Client: My target is a Tat pathway signal protein from Betaproteobacteria, possibly just one domain of it, and my binder is a nanobody.

Target: MDVPDHPIDSENQPQENRQRARRRFIHGVGVAVPAIMTVRSPSALAAQCFAPSAAASIALLHSRLDREHLDCLGRTPGFWKNAAKPDNPNHGYWITAGGEGVLFSTVFASGFPGKTLKNVLGLGGNQNYEALGRHLAAAYLNFKIGWVPATVLSLQDLIDMWNGRAGSYSPTAGVTWNAAQIVAYLLTTMPL

Starting nanobody: QVQLQESGGGLVAAGGSLRLSCAASGNISSLLAIGWYRQAPGKERELVASIIGWFFIEYADSVKGRFTISRDNAKNTVYLAMASLKPEDTAVYYCAAIDLSSDSDGLNSADNMDYWGQGTQVTVSS

In silico complex, binder last:
């Protein structure tokens, strides 16, 4: 039995199934898989990636945990801000992630009314949770394109982070994170 | 704005120990990460150790097992405990930090730091 993706990143093909690869794939499966494997240099791609609950446990212990982890290939708000520009060499990833025309508030309730993901990625400062907004927009795109596995950081995790931004987000029992801690965690999923 | 002030540098014999302190002042609640970089003569600044949002501590391979980074929130101070010092650890050590409001693209190079201290010299004699 194969590990095909469905409407997620495999959204790319309505024909037969197709998908993942050992790592649950992202798009452009077949012929691209070998090239993708060869492009993933160990130093640039060997990022350790933890679910929010695991990251909170590491923080509580002030130590590294030797755990099995998934590789994360997430990109930062700066990367996506540039990729959103039509003439940027990475614009194809923006399109593949489905970033164009999406309102932030459609994904993150009440967030920055009327502003698209592109608009939010361009906000500066931290007034009214702007830094969290930029990082959640990037994390959403990383999720959509499959660069951060849903088993590590799901869409519901991101929504919960936004909803709990004022200090009620709880990555695990007995722990709460404020907006700055949420941003710091999200950055650990964005090594590239 | 945030200001960073290092202290604790000095001359120490090989095999010895030293503890550096980085006192942070200003709007420190806005910091995403804070850590230590060093620059030996004729070389580029390189990461020594960093704390990212209390979740991850990273060390350069050359200092793992010998250096320990820690933070005292009550004093807004980050420490670098250095043990088993070697002459190759001789450098100016800088405290550096990234702000939550930064447009920086990550934590992987000195070019992304928003704040720097003035540096403190560590000299390890043979």
């Amino acid at each position: 039995m194969d590990v095909p993706d469905h409407p997620i990143d495999s959204e790319n093909q309505p024909q037969e199934n197709r998908q993942r690869a050992r790592r649950r794939f992202i798009h452009g499966v077949g012929v691209a898989v070998p090239a993708i494997m060869t492009v993933r240099s160990p130093s640039a791609l060997a990022a350790q990636c933890f679910a929010p609950s695991a990251a909170a446990s590491i923080a509580l212990l002030h130590s590294r945990l030797d755990r099995e982890h998934l590789d994360c290939l997430g990109r930062t708000p700066g990367f996506w801000k540039n990729a959103a520009k039509p003439d940027n060499p990475n614009h194809g990833y923006w399109i593949t992630a489905g970033g164009e025309g999406v309102l932030f508030s459609t994904v993150f309730a009440s967030g920055f009314p009327g502003k698209t993901l592109k608009n939010v990625l361009g906000l500066g400062g931290n007034q009214n949770y702007e830094a969290l907004g930029r990082h959640l927009a990037a994390a959403y795109l990383n999720f959509k394109i499959g660069w951060v596995p849903a088993t590590v950081l799901s869409l519901q995790d991101l929504i919960d982070m936004w909803n709990g931004r004022a200090g009620s987000y709880s990555p695990t029992a007995g722990v709460t994170w404020n907006a700055a801690q949420i941003v710091a965690y999200l950055l650990t999923t964005m090594p590239l | 704005q945030v200001q960073l002030q290092e202290s604790g540098g000095g001359l120490v014999a090989a095999g010895g120990s030293l503890r550096l302190s980085c006192a942070a002042s200003g709007n420190i609640s806005s910091l995403l990460a804070i850590g230590w970089y060093r620059q030996a003569p004729g070389k580029e600044r390189e990461l020594v150790a960093s704390i990212i949002g209390w979740f991850f501590i990273e060390y350069a391979d050359s200092v793992k097992g010998r250096f320990t980074i820690s933070r005292d929130n009550a004093k807004n101070t980050v420490y670098l405990a250095m043990a088993s010092l070697k002459p190759e650890d001789t450098a100016v050590y800088y405290c550096a930090a990234i702000d939550l409001s930064s447009d920086s693209d990550g934590l992987n190079s000195a070019d992304n730091m928003d704040y720097w201290g003035q540096g403190t010299q560590v000299t390890v004699s043979s």

What is the site like?

Consultant: It is largely helical. Target A180, V183, A184, L187 and T188 offer a mostly nonpolar surface, with A55 and A59 to one side and T76, G125, N126 and R134 around another. Every structure and effect on binding here is a computational judgment from a predicted model, not a measurement. Numbering runs sequentially along each chain, without an antibody scheme.

Client: What does L100→I do in the nanobody's CDR3?

Consultant: It is predicted to improve binding. Leucine touches target N126, A131, A180 and V183; isoleucine keeps only A180 and the backbone hydrogen bond to R134. The pose shifts, however, bringing binder F56 against target W177 and A184, so the benefit may lie in how the whole nanobody sits. This mutant becomes the incumbent, on which further changes are made.

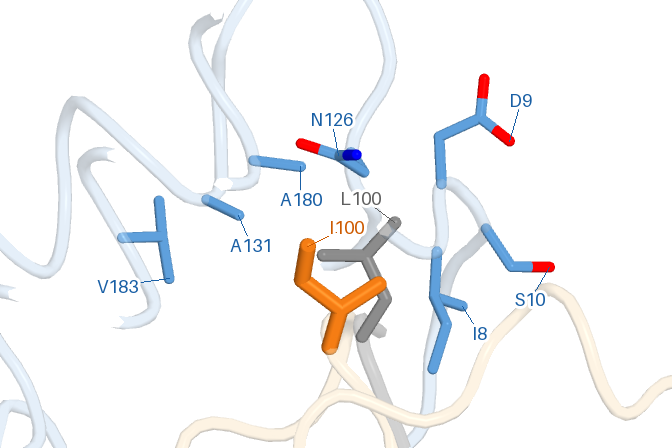
L100→I near target N126, A131, A180 and V183, with the old binder overlaid on the new pose: old side chain gray, new orange, target blue. Throughout, dashed lines are the polar contacts of just the one model drawn; a bond that most other predictions lack is treated as absent in the text.

Client: What about L32→W/S104→Y/S109→Q?

Consultant: Predicted binding is greatly reduced, and the nanobody cannot be placed reliably. In CDR1, L32 rests on target V183, A184 and L187, while the two CDR3 serines make no consistent contact. Tryptophan may be too bulky for that helix face, but the three changes cannot be separated.

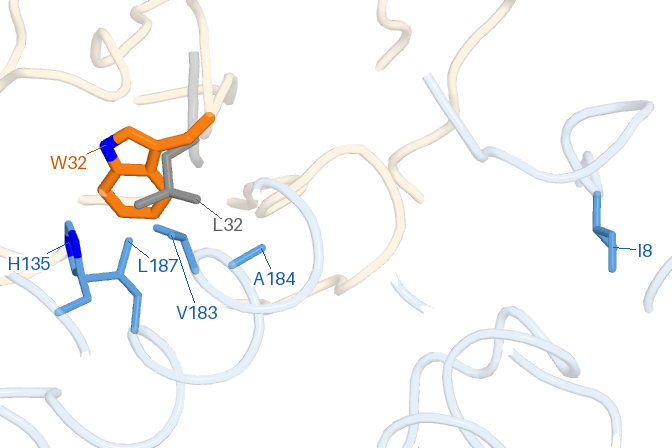
L32→W with target V183, A184 and L187.

Client: And S101→D, in CDR3?

Consultant: Predicted affinity falls. Serine lies against target G125, and its backbone hydrogen-bonds to R134. Aspartate keeps G125 but loses that bond and forms no salt bridge with the arginine. The pose also moves, taking binder F56 off target A59.

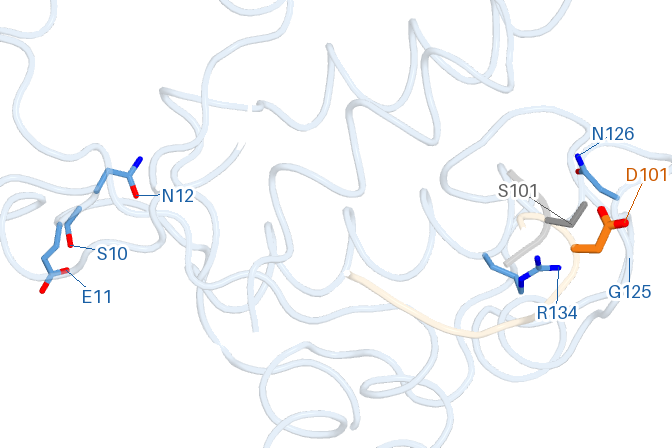
S101→D with target G125, N126 and R134.

Client: How does its neighbor fare with S102→D?

Consultant: The calculation disfavors it. Serine only grazes target R134, and the aspartate mutant has no dependable pose, so the contacts offer no explanation. A nearby arginine evidently does not guarantee that an acid will help.

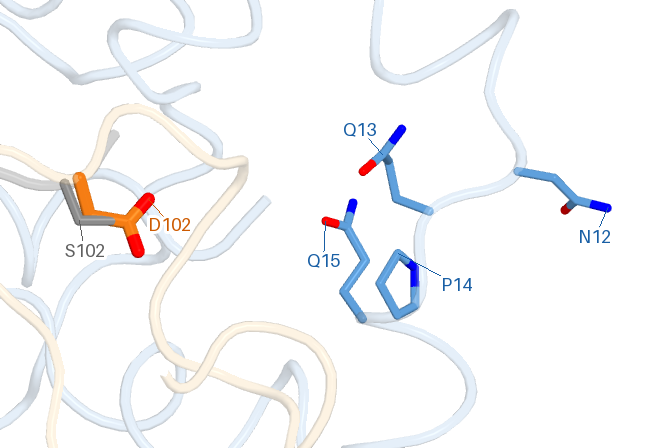
S102→D with target N12, Q13, P14 and Q15.

Client: What happens with S101→M?

Consultant: It is predicted to impair binding. Methionine keeps target G125 and reaches N126, but the pose shifts and the backbone bond to R134 goes. Since aspartate loses it too, I infer that serine's small size helps the loop sit properly.

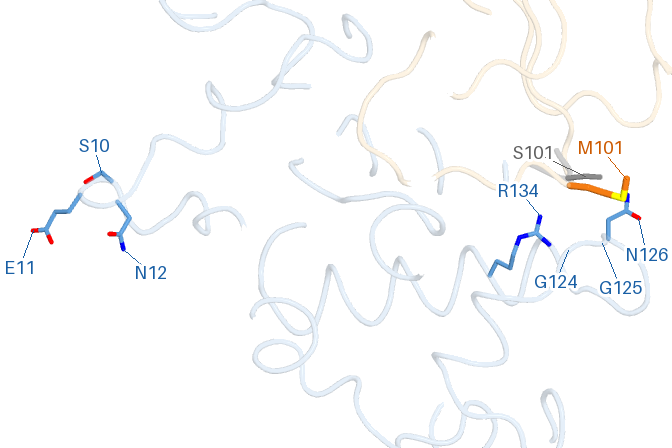
S101→M with target G125, N126 and R134.

Client: In CDR2, what about I52→L/W54→G/F55→I?

Consultant: Predicted affinity rises, and all three changes enter the incumbent. Binder residue 52 keeps target A184 and adds L187, which binder L107 releases. Residue 55 trades target A59 for W177 while keeping Q181, and 54 has no lasting contact either way. The shifted pose wins despite putting binder K64 near the similarly charged target R64. The nonpolar fit may be better, but no single change can claim the credit.

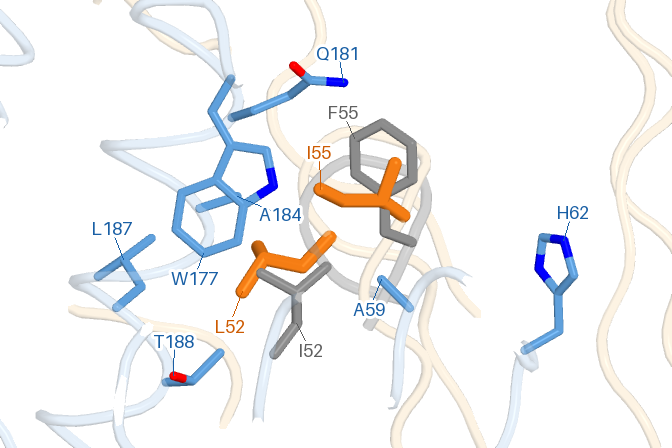
F55→I and I52→L with target A59, W177, Q181, A184 and L187.

Client: Then L52→F?

Consultant: Predicted binding is reduced. Leucine fits against target A184 and L187, whereas phenylalanine just brushes A184, leaving L187 to binder L107 as the pose adjusts. A rigid, flat ring probably matches this helix surface less well than a branched chain.

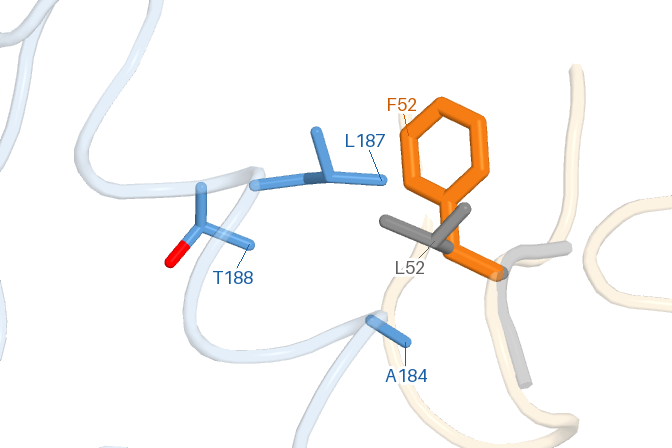
L52→F with target A184, L187 and T188.

Client: How does F56→W/S102→A/G106→A come out?

Consultant: It is strongly disfavored by the calculation. In CDR2, F56 spans target A55, A59, W177, A184, Y185 and T188; tryptophan meets only F50 and T188. Binder A102 keeps a backbone bond to target R134, while A106 loses glycine's faint contact with T76. With the pose displaced, binder I55 leaves target Q181 and binder I100 loses its R134 bond. The damage is widespread, and I cannot assign it to one change.

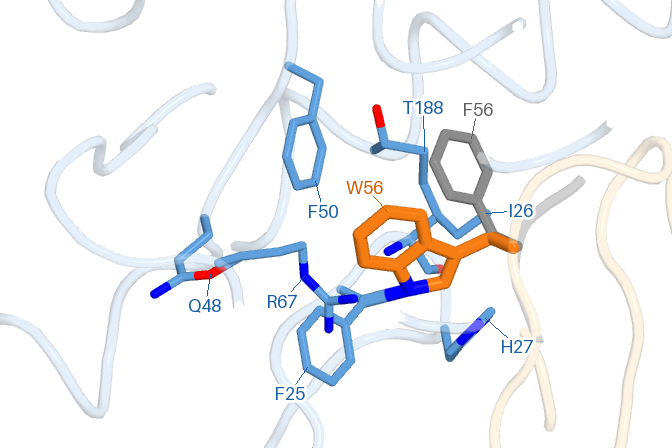
F56→W with target F50 and T188, the old binder overlaid on the new pose.

Client: And F56→Y/D103→S/D105→A?

Consultant: Predicted affinity falls sharply. Tyrosine retains only target A55 and T188 from phenylalanine's patch. In CDR3, residue 103 gives up a salt bridge with target K81 and merely skims G78, while 105 loses its hydrogen bond to T76 and skims L187. Removing polar anchors could be costly, though the tyrosine may contribute too.

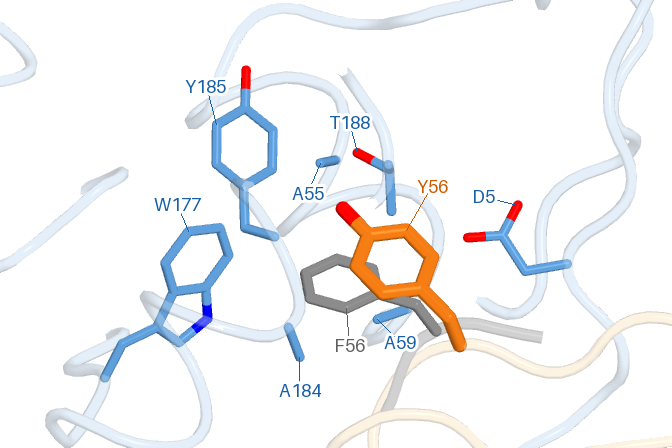
F56→Y with target A55, A59, W177, A184, Y185 and T188.

Client: What does S101→L give?

Consultant: Predicted binding is reduced. In this incumbent, serine shares a backbone-to-backbone hydrogen bond with target G125. Leucine touches G125 and N126 but loses the bond as the pose moves. All three larger replacements forfeit a backbone bond, which suggests that a close approach matters more here than added surface.

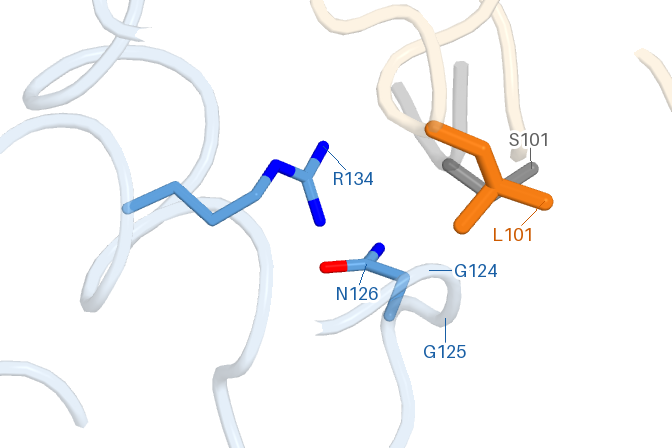
S101→L with target G124, G125, N126 and R134.

Client: What about I100→Y?

Consultant: It is predicted to impair binding severely. Tyrosine keeps isoleucine's current partners, target N126, A131 and A180, and adds V183, but the pose shifts and the backbone bond to R134 disappears. Leucine and isoleucine can both make that bond, so the larger ring may be pushing the loop out of position.

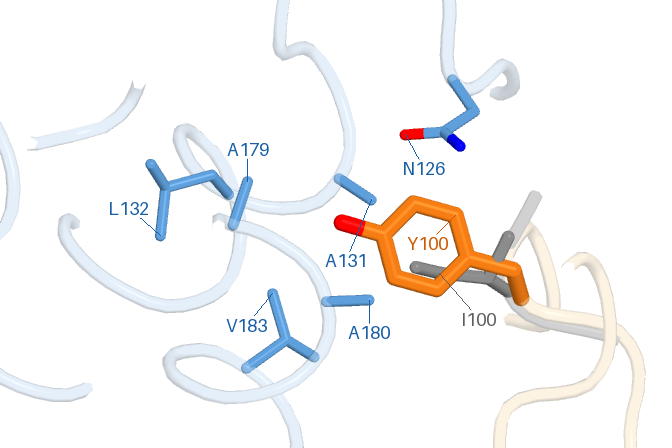
I100→Y with target N126, A131, A180 and V183.

Client: And L32→E in CDR1?

Consultant: Predicted affinity drops steeply. Glutamate still reaches target V183 and L187 but loses A184, and the nanobody shifts. These nonpolar residues offer a carboxylate nothing to replace the water it sheds, which probably explains why leucine suits them better.

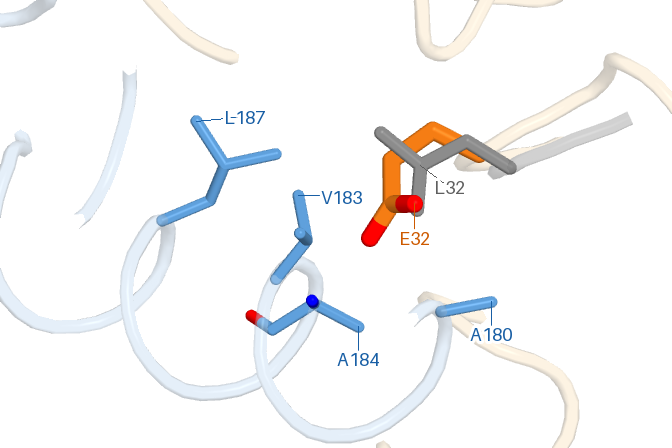
L32→E with target A180, V183, A184 and L187.

Client: How about N108→Y in CDR3?

Consultant: Predicted binding is essentially unchanged, so the incumbent stays. Asparagine hydrogen-bonds to the backbone of target P191, while tyrosine finds no stable partner. Meanwhile, binder I100 gains target V183, and binder K64 moves away from target R64. Either the lost bond matters little or these adjustments offset it.

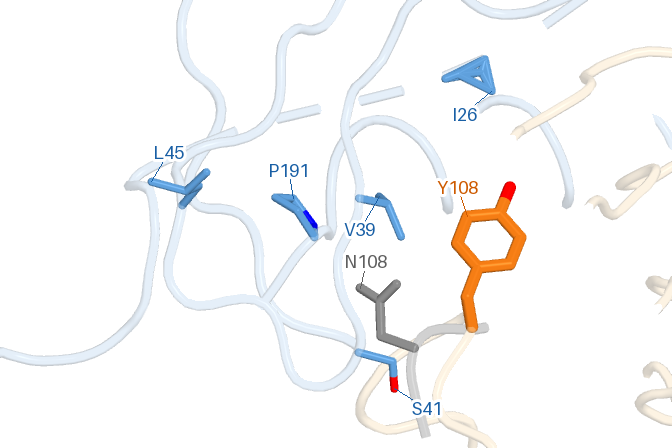
N108→Y with target L45 and P191.

Client: What does F56→R do?

Consultant: It is predicted to improve binding greatly, and it becomes the incumbent. The nanobody takes a different pose, in which arginine touches only target T188, abandoning phenylalanine's contacts with A55, A59, W177, A184 and Y185. No salt bridge appears, and the local contacts do not explain the gain. Perhaps a charged side chain, harder to bury than a ring, steers CDR2 into a better arrangement.

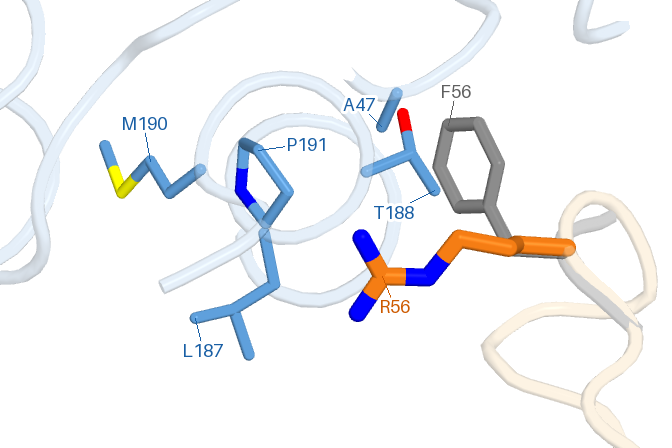
F56→R with target L187, T188 and P191, the old binder overlaid on the new pose.

Client: And D105→N?

Consultant: Predicted binding is much reduced. Aspartate hydrogen-bonds to target T76; asparagine loses this and only brushes L187, while binder S104 slips off target H135. The two side chains are nearly the same size, so I infer that the carboxylate, a stronger hydrogen-bond acceptor, holds this part of CDR3. That also fits the earlier mutant containing alanine here.

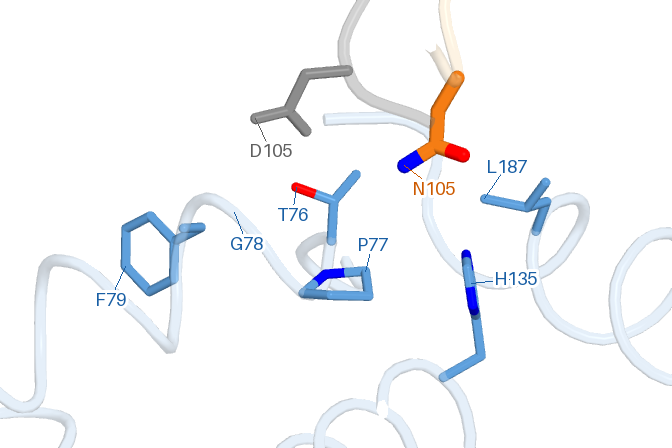
D105→N with target T76, H135 and L187.

Client: What about I55→F, restoring the original residue?

Consultant: The calculation disfavors it. Isoleucine now sits against target A55, Y185 and T188. Phenylalanine keeps those and adds A59, W177, Q181 and A184, but the pose moves: binder L52 loses target T188, and binder L32 exchanges target A180 for L187. The ring seems to gain contact at its neighbors' expense.

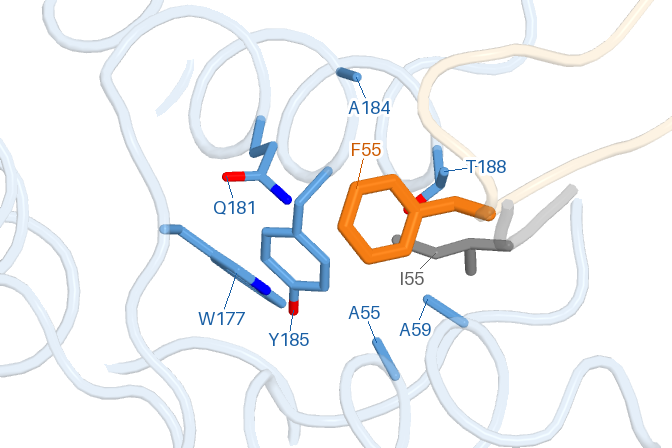
I55→F with target A55, A59, W177, Q181, A184, Y185 and T188.

Client: And L52→S?

Consultant: Predicted affinity falls a long way, and no trustworthy pose emerges. Leucine covers target A184, L187 and T188, which a small polar serine probably cannot do. Taken with the phenylalanine result, this points to a need for a medium-sized aliphatic side chain.

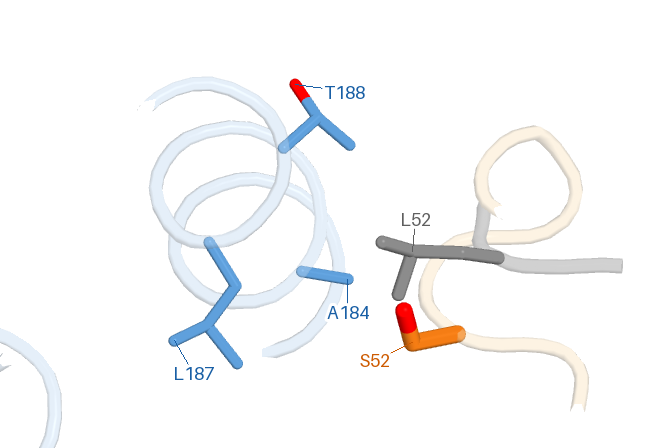
L52→S with target A184, L187 and T188.

Client: Which design is best overall?

Consultant: The incumbent carrying I52→L/W54→G/F55→I/F56→R/L100→I. Its predicted binding is greatly improved over the start, and its interface is modelled with confidence.

Final nanobody: QVQLQESGGGLVAAGGSLRLSCAASGNISSLLAIGWYRQAPGKERELVASILGGIRIEYADSVKGRFTISRDNAKNTVYLAMASLKPEDTAVYYCAAIDISSDSDGLNSADNMDYWGQGTQVTVSS

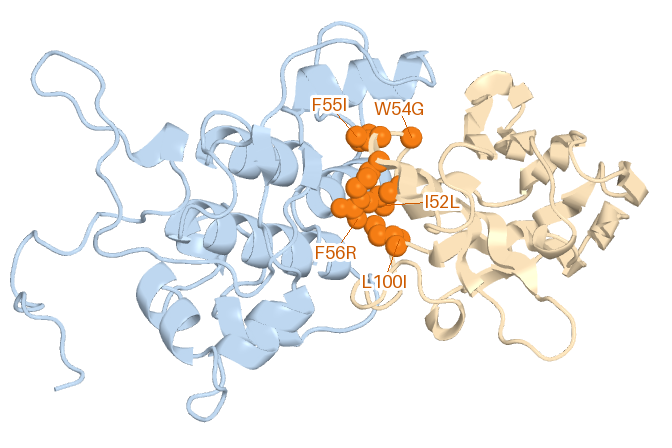
The whole final complex, target pale blue and binder pale orange, with side chains that differ from the start as orange spheres.

Client: So what does this target want from a binder?

Consultant: The predictions favor aliphatic side chains along the target surface from A180 to T188. Binder L32 covers A180, V183 and A184; L52 covers A184, L187 and T188; I55 meets A55, Y185 and T188; and I100 links N126 and A131 with A179, A180 and V183. At binder 56, arginine is favored over phenylalanine, apparently through the overall pose.

In CDR3, they favor a small serine at 101 against target G125 and an aspartate at 105 bonded to target T76. Binder S104 also hydrogen-bonds to target H135, as do the backbones of binder S29 and R71 to target N178 and H62, though none of these is tested alone.

They argue against aromatic rings at binder 52, 55 and 100, acids at 32 and 102, serine at 52, larger residues at 101, and losing the carboxylate at 105. Extra contact is a poor bargain here when it costs a backbone hydrogen bond or displaces a neighbor.